Q: What surface does this nanobody cover on its target, an acylphosphatase-like domain-containing protein from Anaerolineae?

Target: MSEAWTYEIEVQGRIGERWAHWFDDMLVTARGEAQSARTTLTGTVADQAALLGLLQKLYTLGLPLLLVRRK

Starting nanobody: QVQLQESGGGLVQAGGSLRLSCATSTHISSFKSVAWFRQAPGKEREFVAVLFLRGGLTDYANSVKNRFTISRDNAKNTVYLQMNSLKPEDTAVYYCAAGSSFAITDDADDYDNWGQGTQVTVSS

Here is the predicted structure of the unmutated complex.
């Protein structure tokens, strides 16, 4: 059985609401505009494999990763 | 200045197929995404499909899912929209748009490079 943790992940840019479902149960919150825009994904991630999958998805969308924090 | 040019529109009977093309003046990989929007008379421009170029991920509006396919040919700097099983409600001007910013949206205002559009008319 895997140990789940709550993560906060921040990327540069805006992720529109239509694509929030790509990130499963993560709460997706965008703030700011243009070059200062950032998007925070917060939620429980089941294990490290799920975390890597989420980060890979963000990478394939071309969004620079700014922060990964386990809460 | 980046130029986008749509082609392939026309008149087609319901149930038919068309393939739209969006040719770019620069290497297609200089964009983060290429999307198709459409606008029917008296309506606002609506999202149709998007291709995210780094990973090849795609997404579609529910109204066209399983009927339309977005794809690309890097050698030709061209993105395609294959439209199958066309319905009269697909009648619209189709626009391609390219995003170079860090924005992943279906909001037309987040795209800064647009073509002039190509008309698709589906008769019953």
């Amino acid at each position: 059985m895997s140990e789940a943790w709550t993560y906060e992940i921040e990327v540069q840019g805006r992720i529109g609401e239509r694509w929030a479902h790509w990130f499963d149960d993560m709460l997706v919150t965008a703030r700011g505009e243009a070059q200062s825009a950032r998007t925070t994904l917060t939620g429980t991630v089941a294990d490290q494999a799920a975390l890597l999958g989420l980060l890979q998805k963000l990478y394939t969308l071309g969004l620079p990763l700014l922060l990964v924090r386990r809460k | 200045q980046v130029q986008l040019q749509e082609s392939g529109g026309g008149l087609v009977q319901a149930g038919g197929s068309l393939r739209l093309s969006c040719a770019t003046s620069t290497h297609i990989s200089s964009f983060k995404s290429v999307a198709w929007f459409r606008q029917a008379p008296g309506k606002e421009r609506e999202f149709v499909a998007v291709l995210f170029l780094r990973g090849g991920l795609t997404d579609y509006a529910n109204s066209v899912k399983n009927r339309f396919t977005i794809s690309r040919d890097n050698a030709k700097n061209t993105v395609y929209l294959q439209m199958n099983s066309l319905k009269p409600e697909d009648t619209a001007v189709y626009y391609c748009a390219a995003g170079s910013s860090f924005a992943i949206t279906d909001d037309a205002d987040d795209y800064d490079n647009w073509g002039q559009g190509t008309q698709v008319t589906v008769s019953s």

A: It covers a hydrophobic patch formed by the target's W19, W22, L61 and L63, bordered by R18 and a loop carrying R14. Numbering is sequential along each chain, not by an antibody scheme. All structures and outcomes here are computed predictions, untested by experiment.

Q: Quick check on the binder mutations R54P, F102Y and D110F: gain, loss, or wash?

A: A predicted gain, and all three carry forward. In CDR2, P54 lies against target G62, replacing arginine's contacts with Y59 and T60. In CDR3, Y102 adds target L63 to its packing against Q12 and P64, while F110 trades a salt bridge to target R14 for packing against R14 and A37.

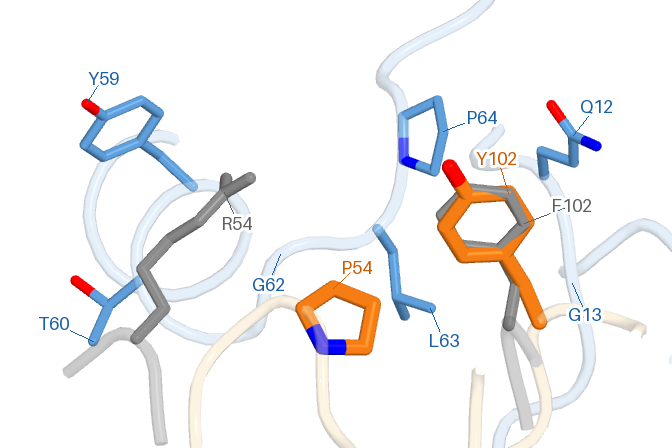
F102Y and R54P appear near target Q12, Y59, G62 and P64, with old side chains gray, new ones orange and target residues blue. In every panel, a dashed line is a polar contact in that particular model; the text counts only contacts that most of the models share.

Q: Reverting with Y102F would impair recognition. True?

A: True, predicted recognition suffers, so tyrosine stays. Both rings meet target Q12, L63 and P64, so the contacts don't explain the hydroxyl's advantage.

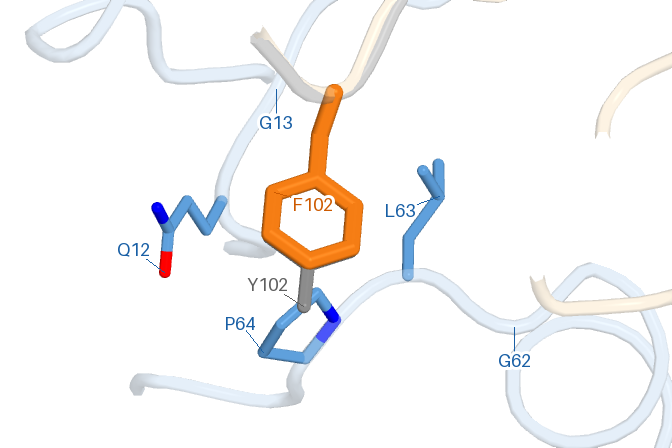
Y102F is shown beside target Q12, L63 and P64.

Q: Would you expect A103Y to destabilise the complex?

A: No, it is likely stabilised, and the mutation is kept. Alanine only grazes target R14. Tyrosine rests against R14, A34 and A37 and hydrogen-bonds to the A34 backbone, apparently filling unused space.

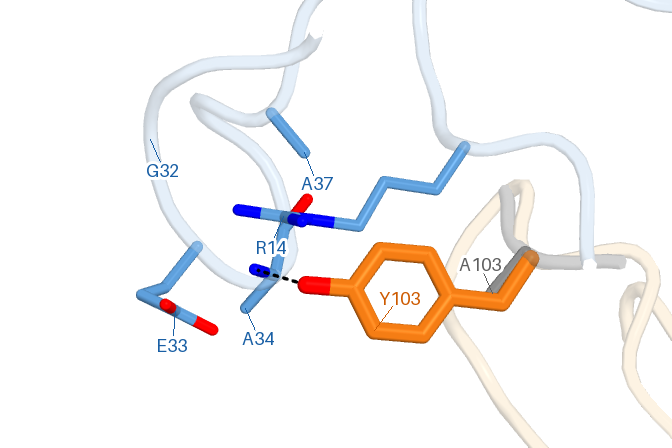
A103Y is shown with target R14, A34 and A37.

Q: What's Y102F likely to do to binding now?

A: Likely diminish it greatly. The ring leaves target Q12, L63 and P64 for A34 and Q35, and binder S100 loses a backbone hydrogen bond to Q35. The hydroxyl may help position the ring in this setting.

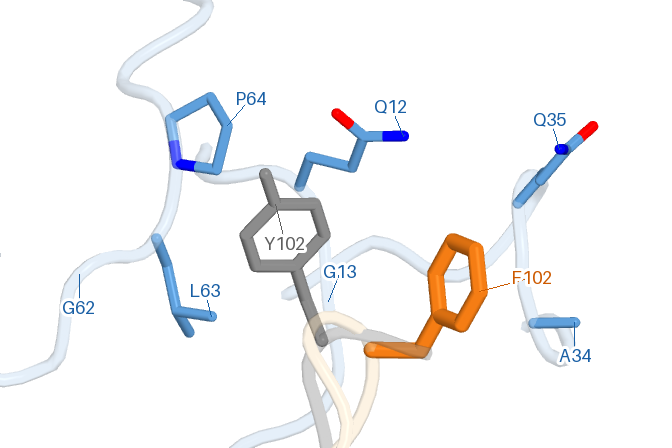
Y102F appears among target Q12, A34, Q35 and P64.

Q: G55P, S101L and Y102F together: gain, loss, or wash?

A: A large predicted loss. P55 settles against target T60 and L61, but L101 lacks serine's hydrogen bond to target Q35. Binder F52 exchanges target L61 and L63 for W19, while position 102 keeps its contacts. No single mutation is isolated.

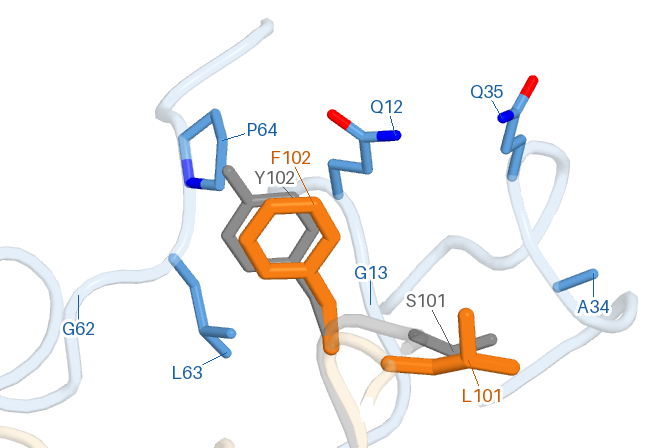
Y102F and S101L are drawn with target Q12, A34, Q35 and P64.

Q: L57W, Y103E and I104Q would impair recognition. True?

A: True, severely, and no reliable pose is predicted. In the best design so far, L57 touches target W19, Y103 lies along target R14, and I104 nestles among target W19, L61 and L63. Polar glutamine plausibly suits that greasy patch poorly, though any of the three could contribute.

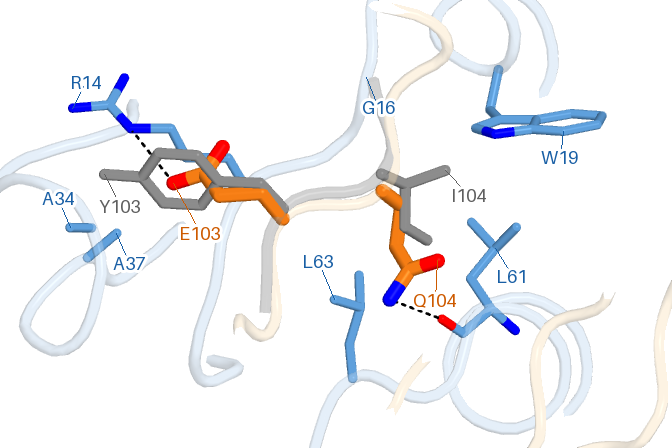
I104Q and Y103E appear with target R14, W19, A34 and L61.

Q: Would you expect G55P, L57S and S101L to destabilise the complex?

A: No, it is likely stabilised, making this the best design so far. P55 presses against target Y59 and T60, where glycine offered little. S57 gives up leucine's contact with target W19 and hydrogen-bonds to the T60 backbone. L101 packs against target A34 and Q35. G55P and S101L fare badly alongside Y102F, so the accompanying mutation evidently matters.

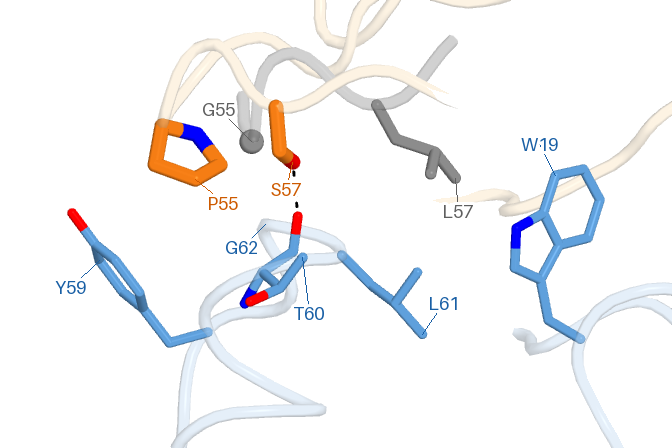
G55P and L57S are shown near target W19, Y59 and T60.

Q: What are L53I, P54N and Y102F likely to do to binding?

A: Likely nothing, and they are not kept. Binder position 53 has no stable contact either way, and 54 only brushes target G62. F102 loses target L63. The contacts don't explain why Y102F is tolerated here.

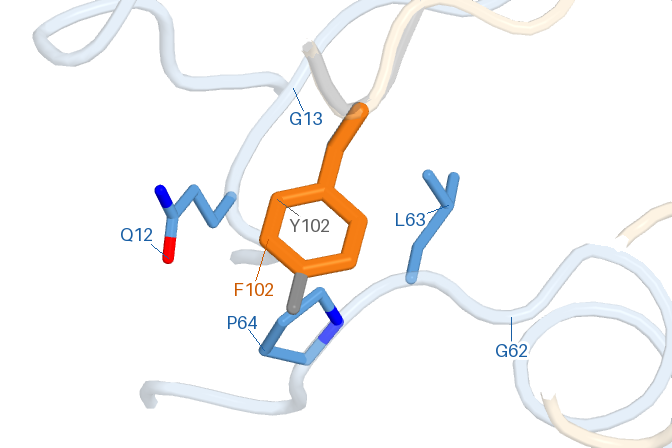
Y102F is drawn beside target Q12, G62, L63 and P64.

Q: Gain, loss, or wash for F52Q, L101I and Y102F?

A: A large predicted loss, with no dependable binding geometry. Binder F52 normally lies against target W19 and L61, and glutamine probably replaces that aromatic surface poorly. The two CDR3 mutations may add to the cost.

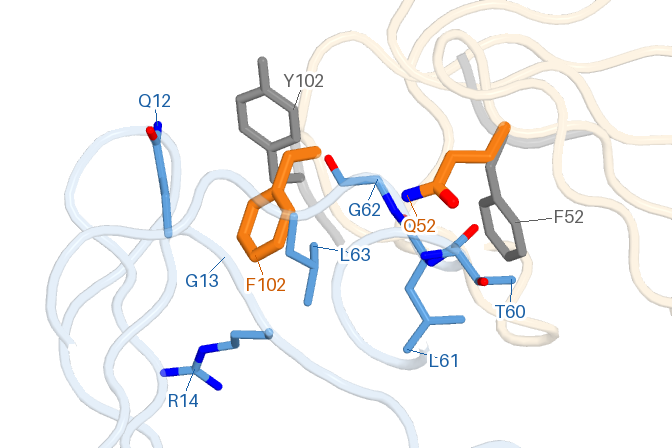
Y102F and F52Q appear near target Q12, L61 and L63, with the variant laid onto the earlier design's pose.

Q: P54R, L101V and Y103I would impair recognition. True?

A: True, predicted recognition falls sharply, and the binder's placement is uncertain. Isoleucine cannot make tyrosine's hydrogen bond to target A34, valine has less reach toward target Q35, and arginine adds bulk near target G62. Their effects cannot be separated.

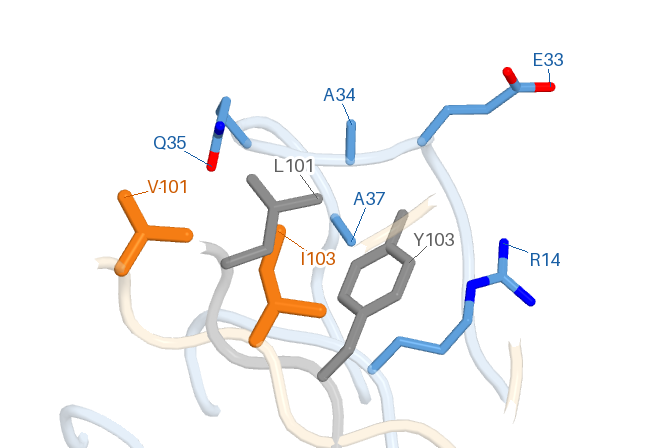
Y103I and L101V are shown with target R14, A34, Q35 and A37.

Q: Would you expect Y103W alone to destabilise the complex?

A: Yes, likely by a lot. Tryptophan still meets target R14 but loses A34 and A37, including the hydrogen bond. Tyrosine's shape and hydroxyl seem to matter more than aromatic size.

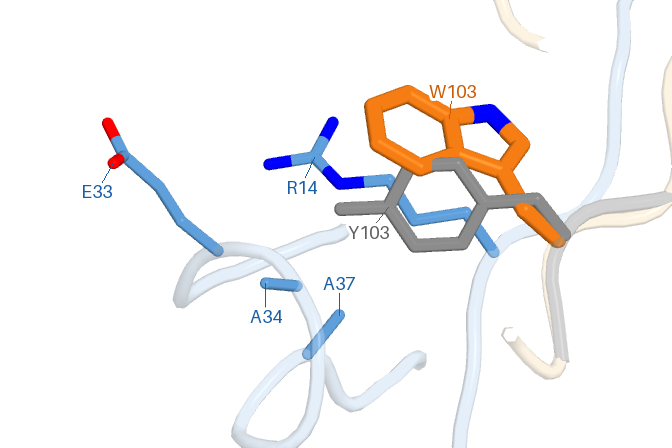
Y103W appears beside target R14, A34 and A37.

Q: What are F52W, L101Y and D106W likely to do to binding?

A: Likely diminish it greatly, leaving no trustworthy pose. Binder D106 forms a salt bridge with target R18, which tryptophan cannot do. All three mutations also enlarge side chains already touching the target, so crowding is possible.

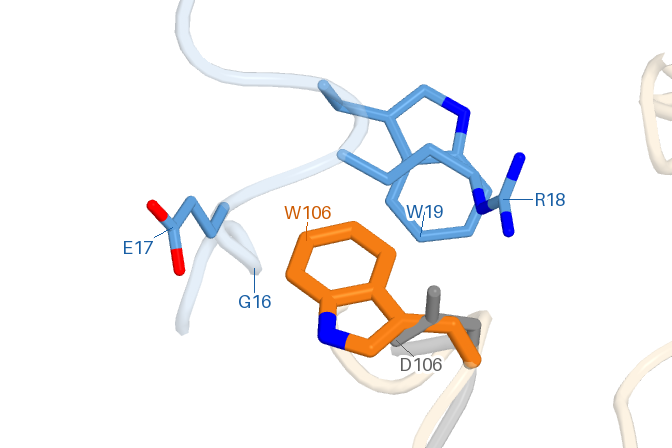
D106W is shown near target R18 and W19, with the variant laid onto the earlier design's pose.

Q: Quick check on F52N, P55D and S57A: gain, loss, or wash?

A: A large predicted loss, and the pose is unresolved. The variant puts polar groups where CDR2 packs against target W19, L61 and Y59, and removes the hydroxyl that bonds to target T60. Together these probably loosen that loop's hold.

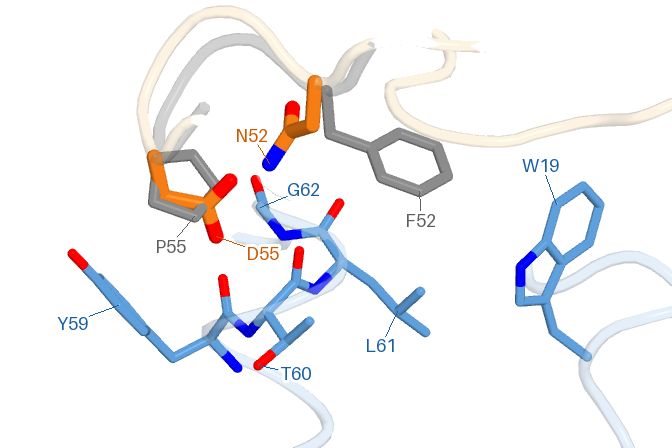
F52N and P55D appear near target W19, Y59 and L61, with the variant laid onto the earlier design's pose.

Q: S57D would impair recognition. True?

A: True, heavily so in the prediction, with no convincing placement. Serine can donate a hydrogen bond to the backbone of target T60. Charged aspartate cannot, and may be repelled by a backbone carbonyl. Since leucine supports a pose in earlier designs, the charge may matter more than the missing bond.

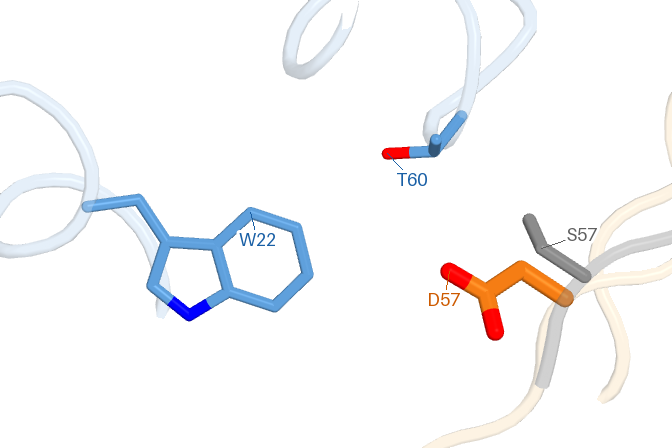
S57D is drawn with target W22 and T60.

Q: Would you expect P54A, S57K and I104V to destabilise the complex?

A: Yes, it is likely destabilised. K57 still touches target T60 but loses the hydrogen bond. V104 retains isoleucine's partners, including backbone bonds to target R14 and G16, and A54 remains peripheral. The lost bond or valine's smaller volume could be responsible.

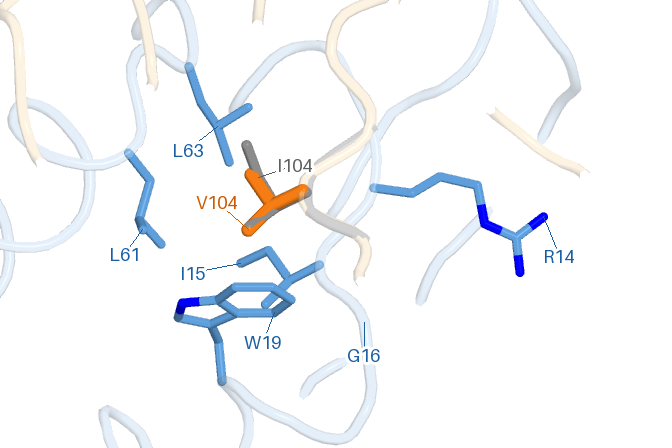
I104V appears among target R14, G16, W19, L61 and L63.

Q: What are P54N, I104F and D106L likely to do to binding?

A: Likely diminish it sharply, with no clear pose. Phenylalanine may overfill isoleucine's place among target W19, L61 and L63, and leucine cannot pair with the charge of target R18. P54N, tolerated in an earlier variant, is a weaker suspect.

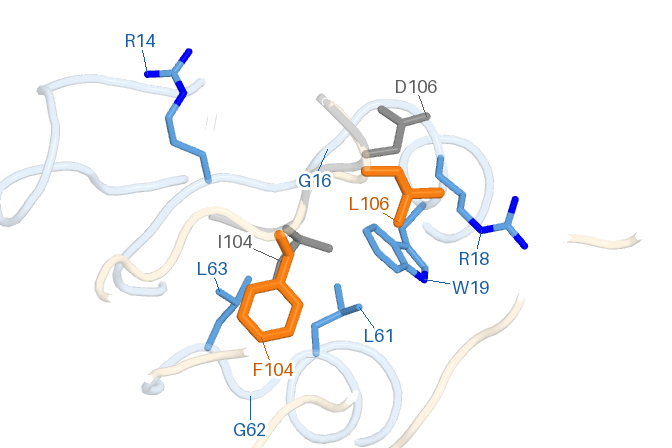
I104F and D106L are shown with target R18, W19, L61 and L63.

Q: P54L, P55Y and Y103G: gain, loss, or wash?

A: A large predicted loss. L54 still only skims target G62, and Y55 keeps target Y59 while swapping T60 for G62. G103 forfeits tyrosine's packing and its bond to target A34, and binder I104 loses target L63. Stripping position 103 is a plausible cause, though not isolated.

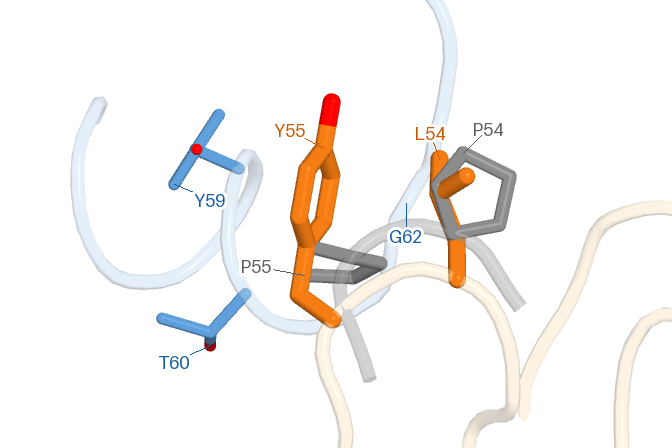
P55Y and P54L appear beside target Y59, T60 and G62.

Q: F52A, S57H and D106K would impair recognition. True?

A: True, predicted recognition is far poorer, without a credible pose. Alanine removes the ring lying against target W19 and L61, histidine replaces the small serine at target T60, and lysine puts positive charge beside target R18. Each could hurt.

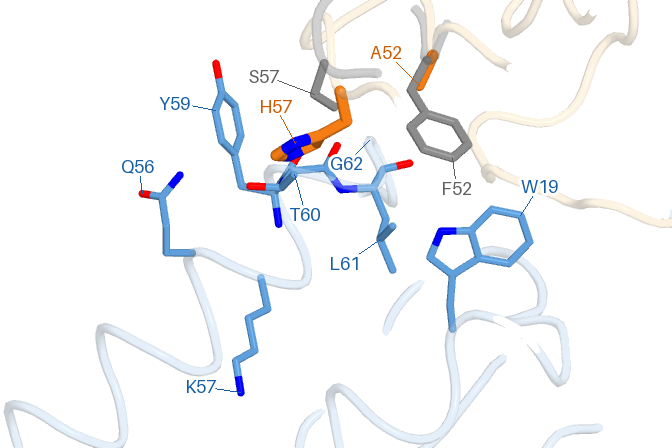
S57H and F52A appear near target W19, T60 and L61, with the variant laid onto the earlier design's pose.

Q: Which design is best overall?

A: The one carrying R54P, G55P, L57S, S101L, F102Y, A103Y and D110F. It is predicted to bind far better than the start, with a confidently modelled interface.

Its sequence: QVQLQESGGGLVQAGGSLRLSCATSTHISSFKSVAWFRQAPGKEREFVAVLFLPPGSTDYANSVKNRFTISRDNAKNTVYLQMNSLKPEDTAVYYCAAGSLYYITDDADFYDNWGQGTQVTVSS

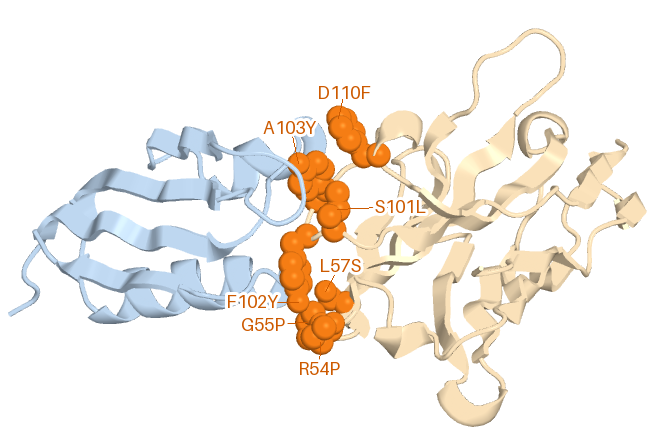
The whole final complex shows the target in pale blue, the binder in pale orange and the changed side chains as orange spheres.

Q: So what does this target want from a binder?

A: The predictions favor a CDR3 whose backbone pairs with target R14 and G16. On that loop they prefer tyrosine at 103, usually tyrosine at 102, isoleucine at 104 in the hydrophobic patch, and aspartate at 106 facing target R18. In CDR2 they favor phenylalanine at 52 against target W19 and L61, with proline at 55 and a small, neutral hydrogen-bond donor at 57 beside target T60.

Single mutations support the choices at binder positions 57, 102 and 103, while the rest are inferred from combinations. The predictions argue against charge at 57, replacing either tyrosine, making 52 or 104 polar or bulkier, and giving up the negative charge at 106.